The starting design is an antibody Fv, a pair of heavy and light variable domains, modelled against a bacterial ParD family antitoxin from a type II toxin-antitoxin system.

Target sequence: MPANPATVRVDASLVQDLLVRRDELVRAITAGMASGEWDQVMGPFDGLLGAIKRLEESVSVPGRQAS

Starting design: VH: EVQLVQSGAEVKKPGSSVKVSCKASGGSSGIKIASWVRQAPGQGLEWMGVIILIVGETDYAQKFQGRVTITADESTSTAYMELSSLRSEDTAVYYCARLVFSSSGAGVIYWGQGTLVTVSS VL: NFMLTQPHSVSESPGKTVTISCTRSSGKIKSHGVQWYQQRPGSAPTTVIYRGSKRPSGVPDRFSGSIDSSSNSASLTISGLKTEDEADYYCQSYDKDGKGTVFGGGTKLTVL

Here is the predicted structure of the unmutated complex.
């Protein structure tokens, strides 16, 4: 096995942003299911996808731990 | 145009568990929500629970709380339902149903072909 | 917590029109929150109406859905009845608090 291939550092603010956007999406979907009005769901979904992408980019370039 | 394919029929003894899978083909973008619904012989449709695939968030019918576990793998567009402590009353066809939200709002709900689970001693 | 009440059965002759009701017991029925499913004997359900009144691709325009706020109900109307329409029909809506999905008890449509 390569030595230490699984150790990466992540920016805690990116993780916190991801968790916030996950919670926003869950709330939006719950409200949409309850009301039958779905126009409020896609914004939070796009936000979550963006947070996932930013986190992925922060760990896919080894040695880029500037924070 | 979404097709849902469920795992095959199962025969189970009382007290055991069953896990049914449901895979969507013809993948789509958007938010995928899977529900599990069962139908006992000669009876109506009974909702069991739901999962939001990308985040794994679930909600269960009170009747099944504590016995049902719904999980998903968003990367393969697959949802799973596990029902434990099976009784003869759990004999039913188990359906998955899939809703996708897109920029146009909530789409059509598609249904799997059903999975017969028979619980007999 | 609410119930969706449907007639147990309805019947009508080929070529005629039938309406199947779905009445919500408490809380206001939501116009975009109602689906209708058709289940032929031995088959999985299929969606014939979603978001109260929309038809999926492939569903004939003789199927229509509507909401009546004054009676707190949804209706599925099938015109030009064909023998192939003989099936069980279920309405469905969502709980206000997101606790789950509620199905009506189902209506058996017989085409005589």
């Amino acid at each position: 096995m390569p030595a230490n291939p699984a150790t990466v550092r992540v920016d805690a603010s990116l993780v916190q942003d991801l968790l916030v956007r996950r919670d926003e999406l869950v709330r939006a979907i719950t409200a949409g299911m309850a009301s039958g009005e779905w126009d409020q769901v896609m914004g939070p979904f796009d936000g979550l996808l963006g947070a996932i992408k930013r986190l992925e980019e922060s760990v896919s370039v080894p040695g880029r731990q500037a924070s | 145009e979404v097709q849902l394919v469920q795992s095959g029929a199962e025969v189970k003894k009382p007290g055991s568990s069953v896990k049914v899978s449901c895979k969507a083909s013809g993948g789509s973008s958007g938010i995928k929500i899977a529900s599990w619904v069962r139908q006992a012989p000669g009876q109506g449709l009974e909702w069991m629970g739901v999962i939001i695939l990308i985040v794994g968030e679930t909600d269960y019918a009170q009747k099944f709380q504590g016995r049902v576990t719904i999980t998903a793998d968003e990367s393969t567009s697959t949802a799973y339902m596990e029902l434990s402590s099976l009784r003869s009353e759990d004999t039913a066809v188990y359906y998955c149903a899939r809703l996708v939200f897109s920029s146009s709002g909530a789409g059509v709900i598609y249904w799997g072909q059903g999975t017969l689970v028979t619980v007999s001693s | 917590n609410f119930m969706l009440t449907q007639p147990h059965s309805v019947s009508e002759s080929p070529g005629k029109t039938v309406t199947i009701s779905c009445t919500r017991s408490s809380g206001k029925i939501k116009s975009h929150g109602v689906q209708w499913y058709q289940q032929r004997p031995g088959s999985a359900p299929t969606t014939v109406i979603y978001r109260g009144s929309k038809r999926p691709s492939g569903v004939p325009d003789r199927f229509s859905g509507s909401i009546d706020s004054s009676s707190n109900s949804a209706s599925l109307t099938i015109s030009g009845l064909k023998t192939e329409d003989e099936a069980d029909y279920y309405c469905q809506s969502y709980d206000k608090d997101g606790k789950g999905t509620v199905f009506g008890g189902g209506t058996k449509l017989t085409v005589l």

Binder residues carry H: or L: for the heavy or light chain and are numbered sequentially along each, not by an antibody scheme. Target residues have no prefix. Every structure and every effect on binding here is a computational prediction, not a measurement.

The Fv sits across two helical stretches and the loop between them. On the first helix, H:V55 meets R22, H:E57 meets V26, and H:I33 and H:I52 rest against I29. On the second, H:I31 touches F45 and H:I54 touches L48. Around the loop, H:F101 and H:A106 lie against W38, L:Y94 spans M33 and W38, and L:K30 and L:H32 reach S35 and G36 respectively. Each step mutates the running best, and only improvements carry forward.

Q: L:K96, in CDR-L3, only grazes A34. Does L:K96S improve recognition of the target?

A: No, predicted recognition is about the same. Serine also grazes A34, and elsewhere H:F101 picks up V41. The lysine's length and charge seem to add little.

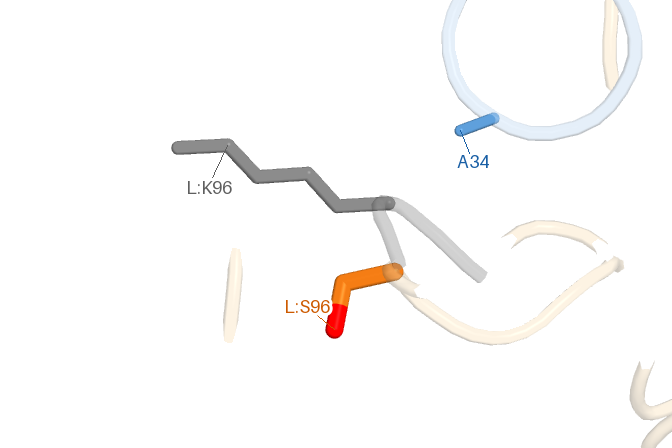
L:K96S beside target A34, with the old side chain in gray, the new one in orange and target residues in blue. Here and below, any dashes link polar atoms that lie close in one sampled model; the text counts only contacts that most of the models share.

Q: H:S102, in CDR-H3, brushes M42. Is H:S102T likely to harm binding?

A: No, it is predicted to be neutral. Threonine touches M42 just as lightly, so its extra methyl group apparently finds little to do.

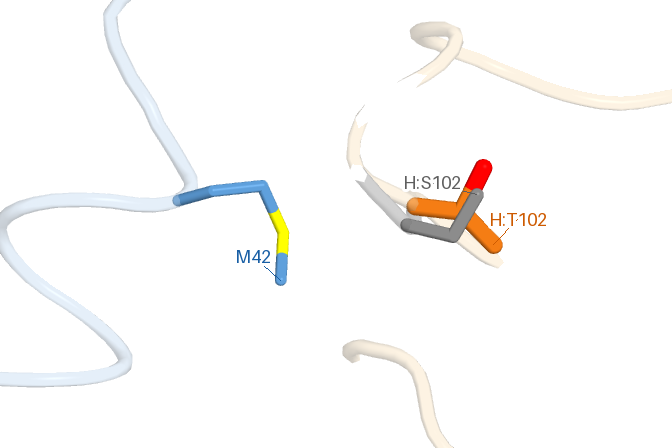
H:S102T beside target M42.

Q: The ring of L:Y94, in CDR-L3, lies against M33 and W38. Would L:Y94I compromise the binder's hold?

A: Yes, the predicted hold weakens. The variant cannot be placed reliably, so its contacts are unknown. A branched aliphatic chain may be a poor substitute for a broad ring, which pairs well with methionine and tryptophan.

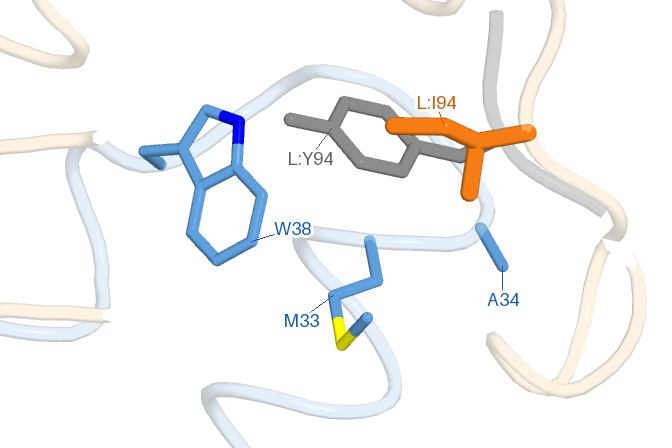
L:Y94I with target M33, A34 and W38.

Q: H:F101, in CDR-H3, leans on W38. Does H:F101L raise, lower or preserve binding?

A: It raises predicted binding and becomes the running best. Leucine keeps W38 and adds I29 and V41, while H:I54 gains F45. A smaller hydrophobic side chain may fit between the helices more easily than a rigid ring.

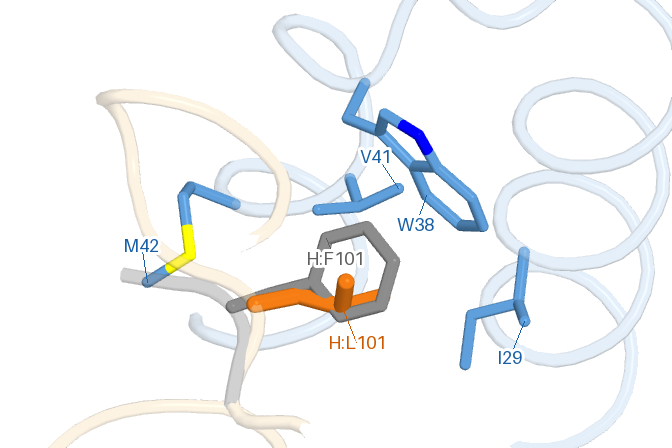
H:F101L with target I29, W38, V41 and M42.

Q: H:I33, in CDR-H1, now makes only light contact with I29 and M33. Is binding lost with H:I33R?

A: Yes, predicted binding declines sharply, and no trustworthy pose emerges. A long, charged side chain is probably hard to accommodate against this nonpolar patch.

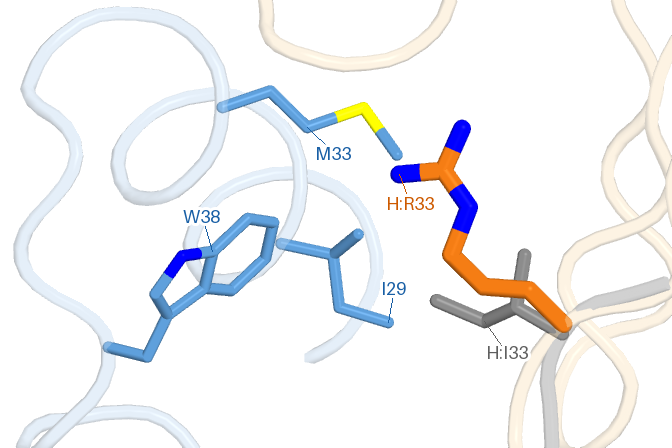
H:I33R laid onto the earlier design's pose, with target I29, M33 and W38.

Q: At that same isoleucine beside I29 and M33, does H:I33S improve recognition?

A: No, computed recognition is far worse, again without a reliable pose. Since small serine also fails, bulk alone cannot explain both results. The position seems to need hydrophobic character, perhaps partly to support the binder's own loops.

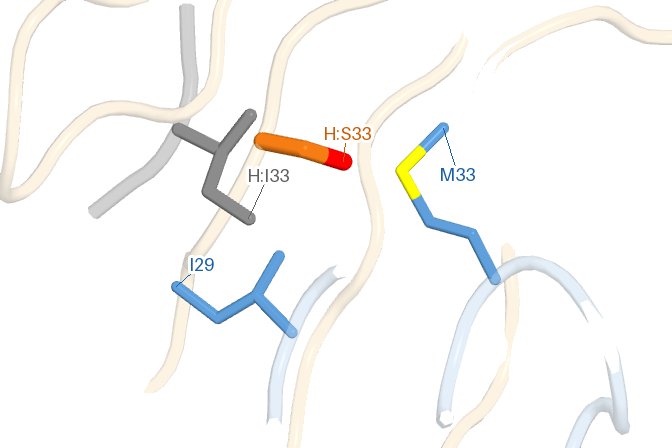
H:I33S with target I29 and M33.

Q: H:I52, in CDR-H2, presses against I29. Is H:I52V likely to be harmful?

A: Yes, the predicted harm is large. Valine still meets I29, so the contacts do not explain the drop. Losing a single carbon may loosen a close fit.

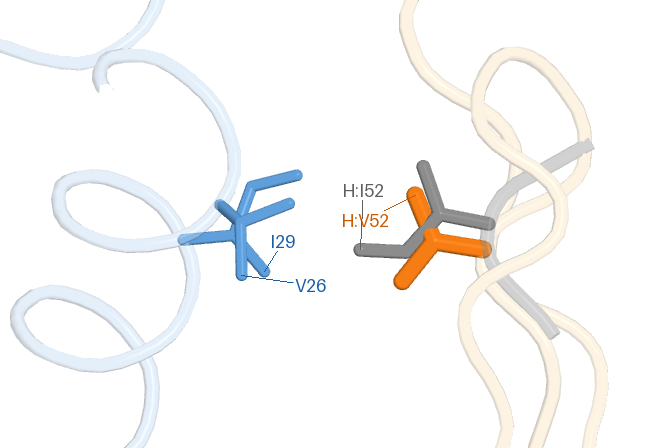
H:I52V with target V26 and I29.

Q: In the running best, H:S102 skims W38 and M42. Would H:S102R compromise the hold on the target?

A: Unlikely; the modelled hold stays about the same. Arginine only brushes M42. With threonine also tolerated, this looks like an edge position with room to spare.

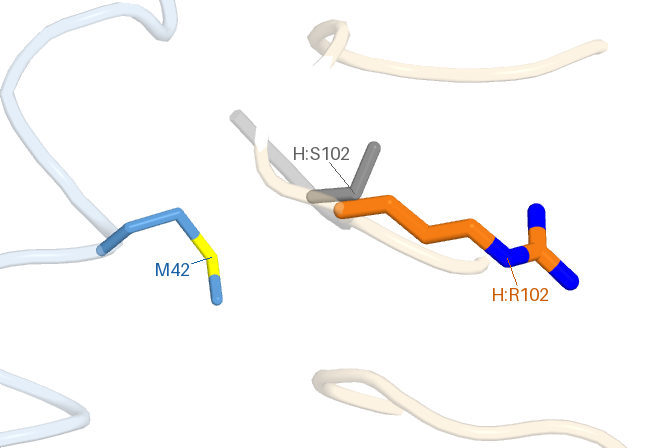
H:S102R beside target M42.

Q: L:K30, in CDR-L1, sits just within reach of A34 and S35. Does L:K30L raise, lower or preserve binding?

A: It preserves predicted binding. Leucine settles more closely on both residues, but L:H32 trades G36 for E37 and H:L101 loses I29. The gains and losses may cancel.

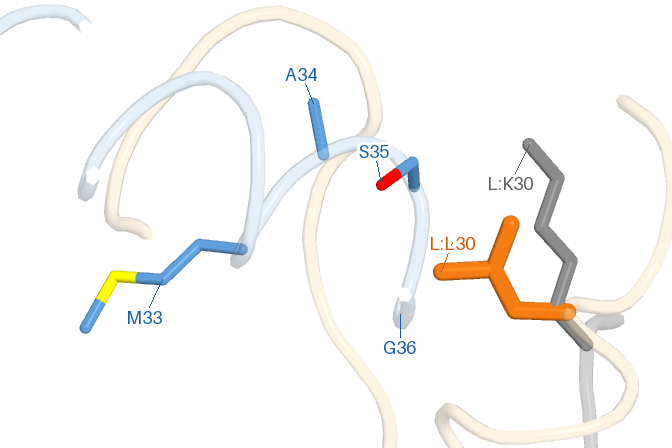
L:K30L with target M33, A34, S35 and G36.

Q: L:K99, in CDR-L3, makes glancing contact with M33. Is binding lost with L:K99I?

A: No, it is predicted to be preserved. Isoleucine rests against M33, L:K30 and L:H32 hydrogen-bond to the backbone of A34 and M33 respectively, and L:H32 meets S35. These additions bring no clear benefit, so lysine stays.

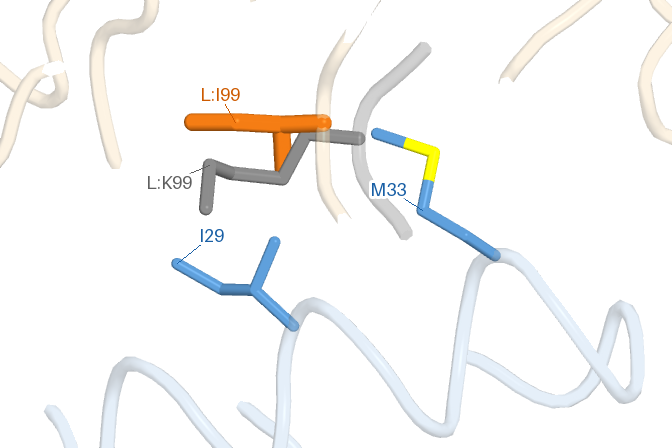
L:K99I with target I29 and M33.

Q: H:E57, in CDR-H2, lies against V26. Does H:E57D confer improved recognition?

A: Yes, predicted recognition improves, and the mutation joins H:F101L in the running best. Aspartate keeps V26 and forms a salt bridge with R22. Elsewhere, L:K30 gains S35 and H:L101 loses I29. The shorter side chain may hold its negative charge in a better place for the arginine.

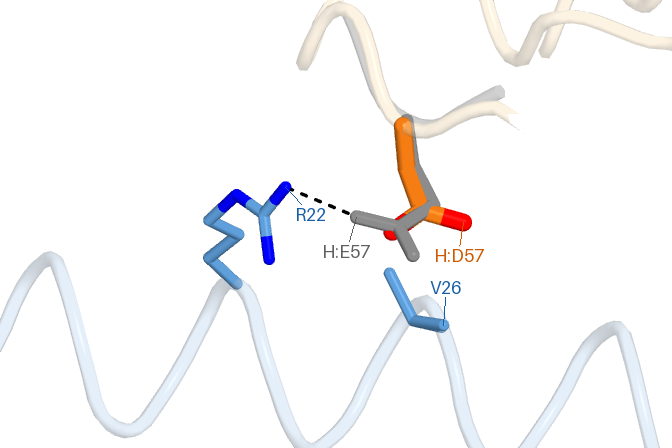
H:E57D with target R22 and V26.

Q: L:Y94 now rests mainly on M33. Is L:Y94V likely to harm binding?

A: Yes, it is predicted to be harmful. Valine scarcely reaches M33, and other contacts shift: H:I33 loses I29, H:L101 trades V41 for I29, and S35 passes from L:K30 to L:H32. Together with the isoleucine result, this suggests that tyrosine's reach or flat surface matters.

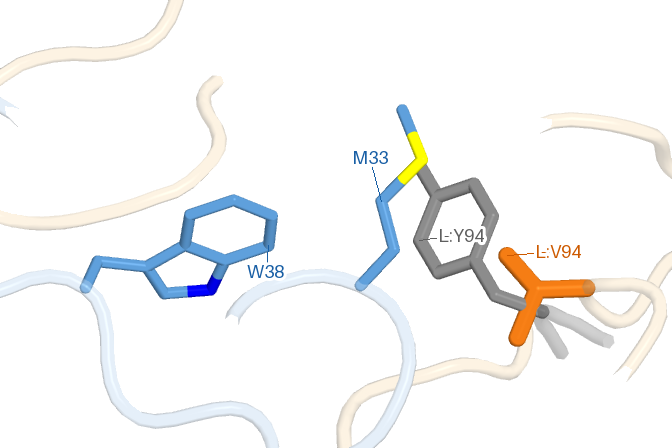
L:Y94V with target M33 and W38.

Q: H:I54, in CDR-H2, covers F45 and L48. Would H:I54L compromise the binder's hold?

A: Unlikely; the computed hold hardly changes. Leucine keeps F45 but gives up L48, while H:V55 gains a backbone hydrogen bond to R22. This nonpolar patch appears to accept either isomer, and isoleucine remains.

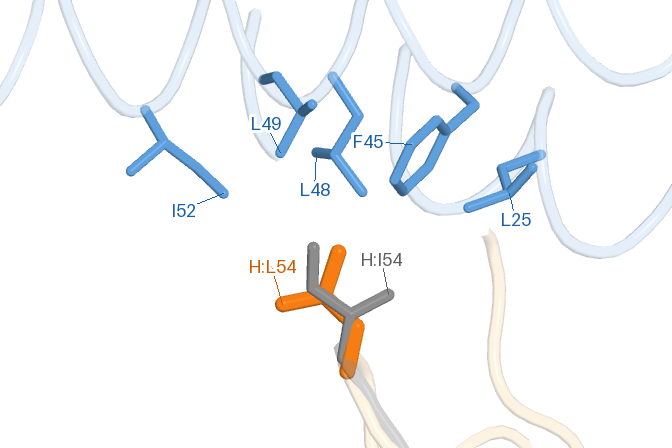
H:I54L with the target's L25, F45, L48, L49 and I52.

Q: H:D57 pairs with R22 and touches V26. Does H:D57Y raise, lower or preserve binding?

A: It lowers predicted binding. Tyrosine keeps V26 but cannot form the salt bridge, while H:I33 loses I29 and L:K99 loses M33. A compact acid probably suits the space beside R22 better than a large neutral ring.

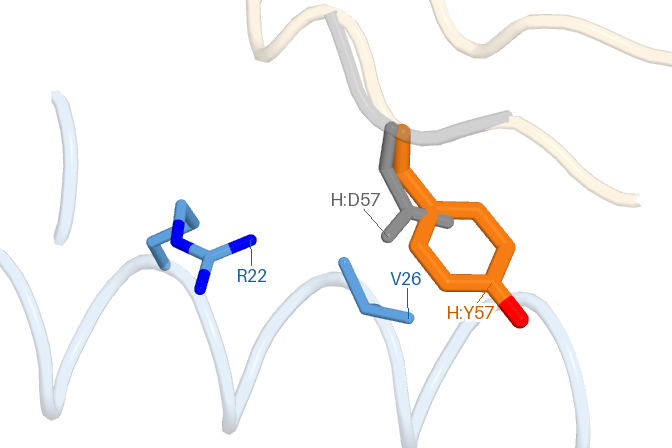
H:D57Y with target R22 and V26.

Q: In the running best, L:K99 lies against M33. Is binding lost with L:K99F?

A: Yes, predicted binding declines. Phenylalanine spreads over V26, I29, T30 and M33, but H:I33 loses I29. Since isoleucine is tolerated in an earlier step, the trouble may be the ring's bulk intruding on a sensitive heavy-chain contact.

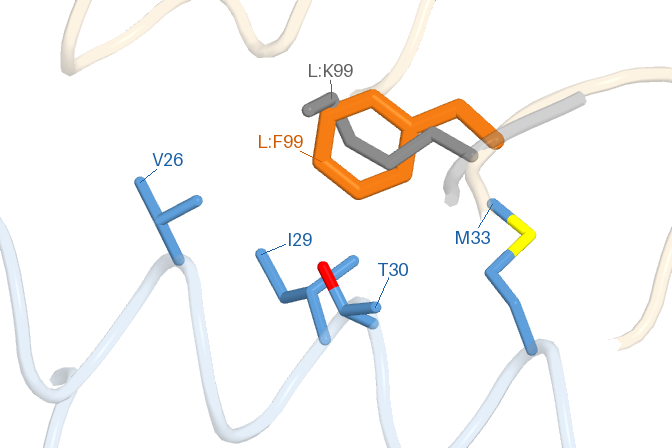
L:K99F with target V26, I29, T30 and M33.

Q: H:L101 now contacts W38 and V41. Does H:L101V improve recognition of the target?

A: Yes, modelled recognition improves, giving a new running best. Valine keeps only W38, and nearby H:L99 now meets that tryptophan too. Leucine beats phenylalanine while adding contacts, and valine beats leucine while shedding them, so direct contacts do not explain the trend. A smaller side chain may let CDR-H3 settle better around W38.

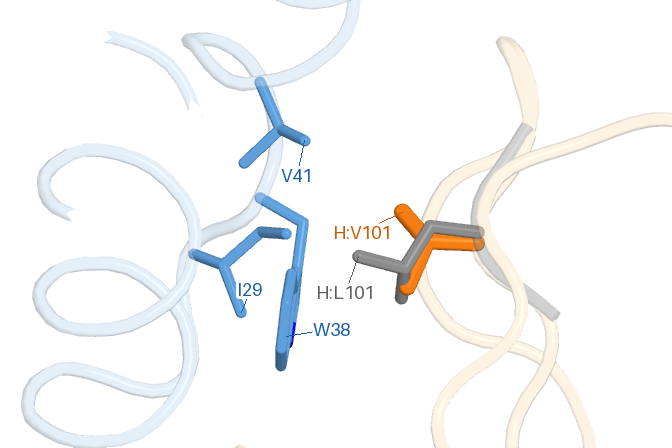
H:L101V with target I29, W38 and V41.

The overall best design is H:E57D+H:F101V relative to the start. Its predicted binding is far better, and its interface is modelled with confidence.

Final design: VH: EVQLVQSGAEVKKPGSSVKVSCKASGGSSGIKIASWVRQAPGQGLEWMGVIILIVGDTDYAQKFQGRVTITADESTSTAYMELSSLRSEDTAVYYCARLVVSSSGAGVIYWGQGTLVTVSS VL: NFMLTQPHSVSESPGKTVTISCTRSSGKIKSHGVQWYQQRPGSAPTTVIYRGSKRPSGVPDRFSGSIDSSSNSASLTISGLKTEDEADYYCQSYDKDGKGTVFGGGTKLTVL

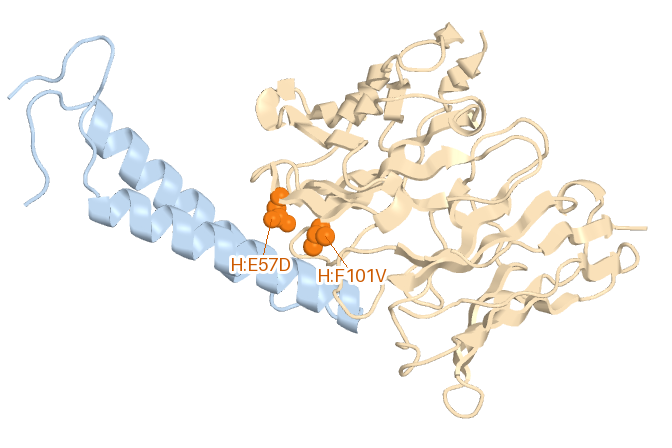
The whole final complex, with the target in pale blue, the binder in pale orange and the side chains of H:E57D+H:F101V as orange spheres.

For this target, the predictions favor a closely fitted, mostly hydrophobic surface over I29, M33 and W38. That means isoleucine at H:33 and H:52, tyrosine at L:94, and a compact nonpolar residue at H:101, where valine is the best of those tried. Over F45, H:54 takes isoleucine or leucine. Beside R22 and V26, they favor aspartate at H:57, although its salt bridge does not appear in the final model and remains a tentative explanation.

The predictions argue against polar or charged residues at H:33, trimming H:52, replacing the L:94 ring with a branched aliphatic chain, and putting bulky rings at H:57 or L:99. The mutations tried at H:102, L:30 and L:96 make little difference. Across the site, computed binding seems to depend more on how well a side chain fits than on how much of the target it touches.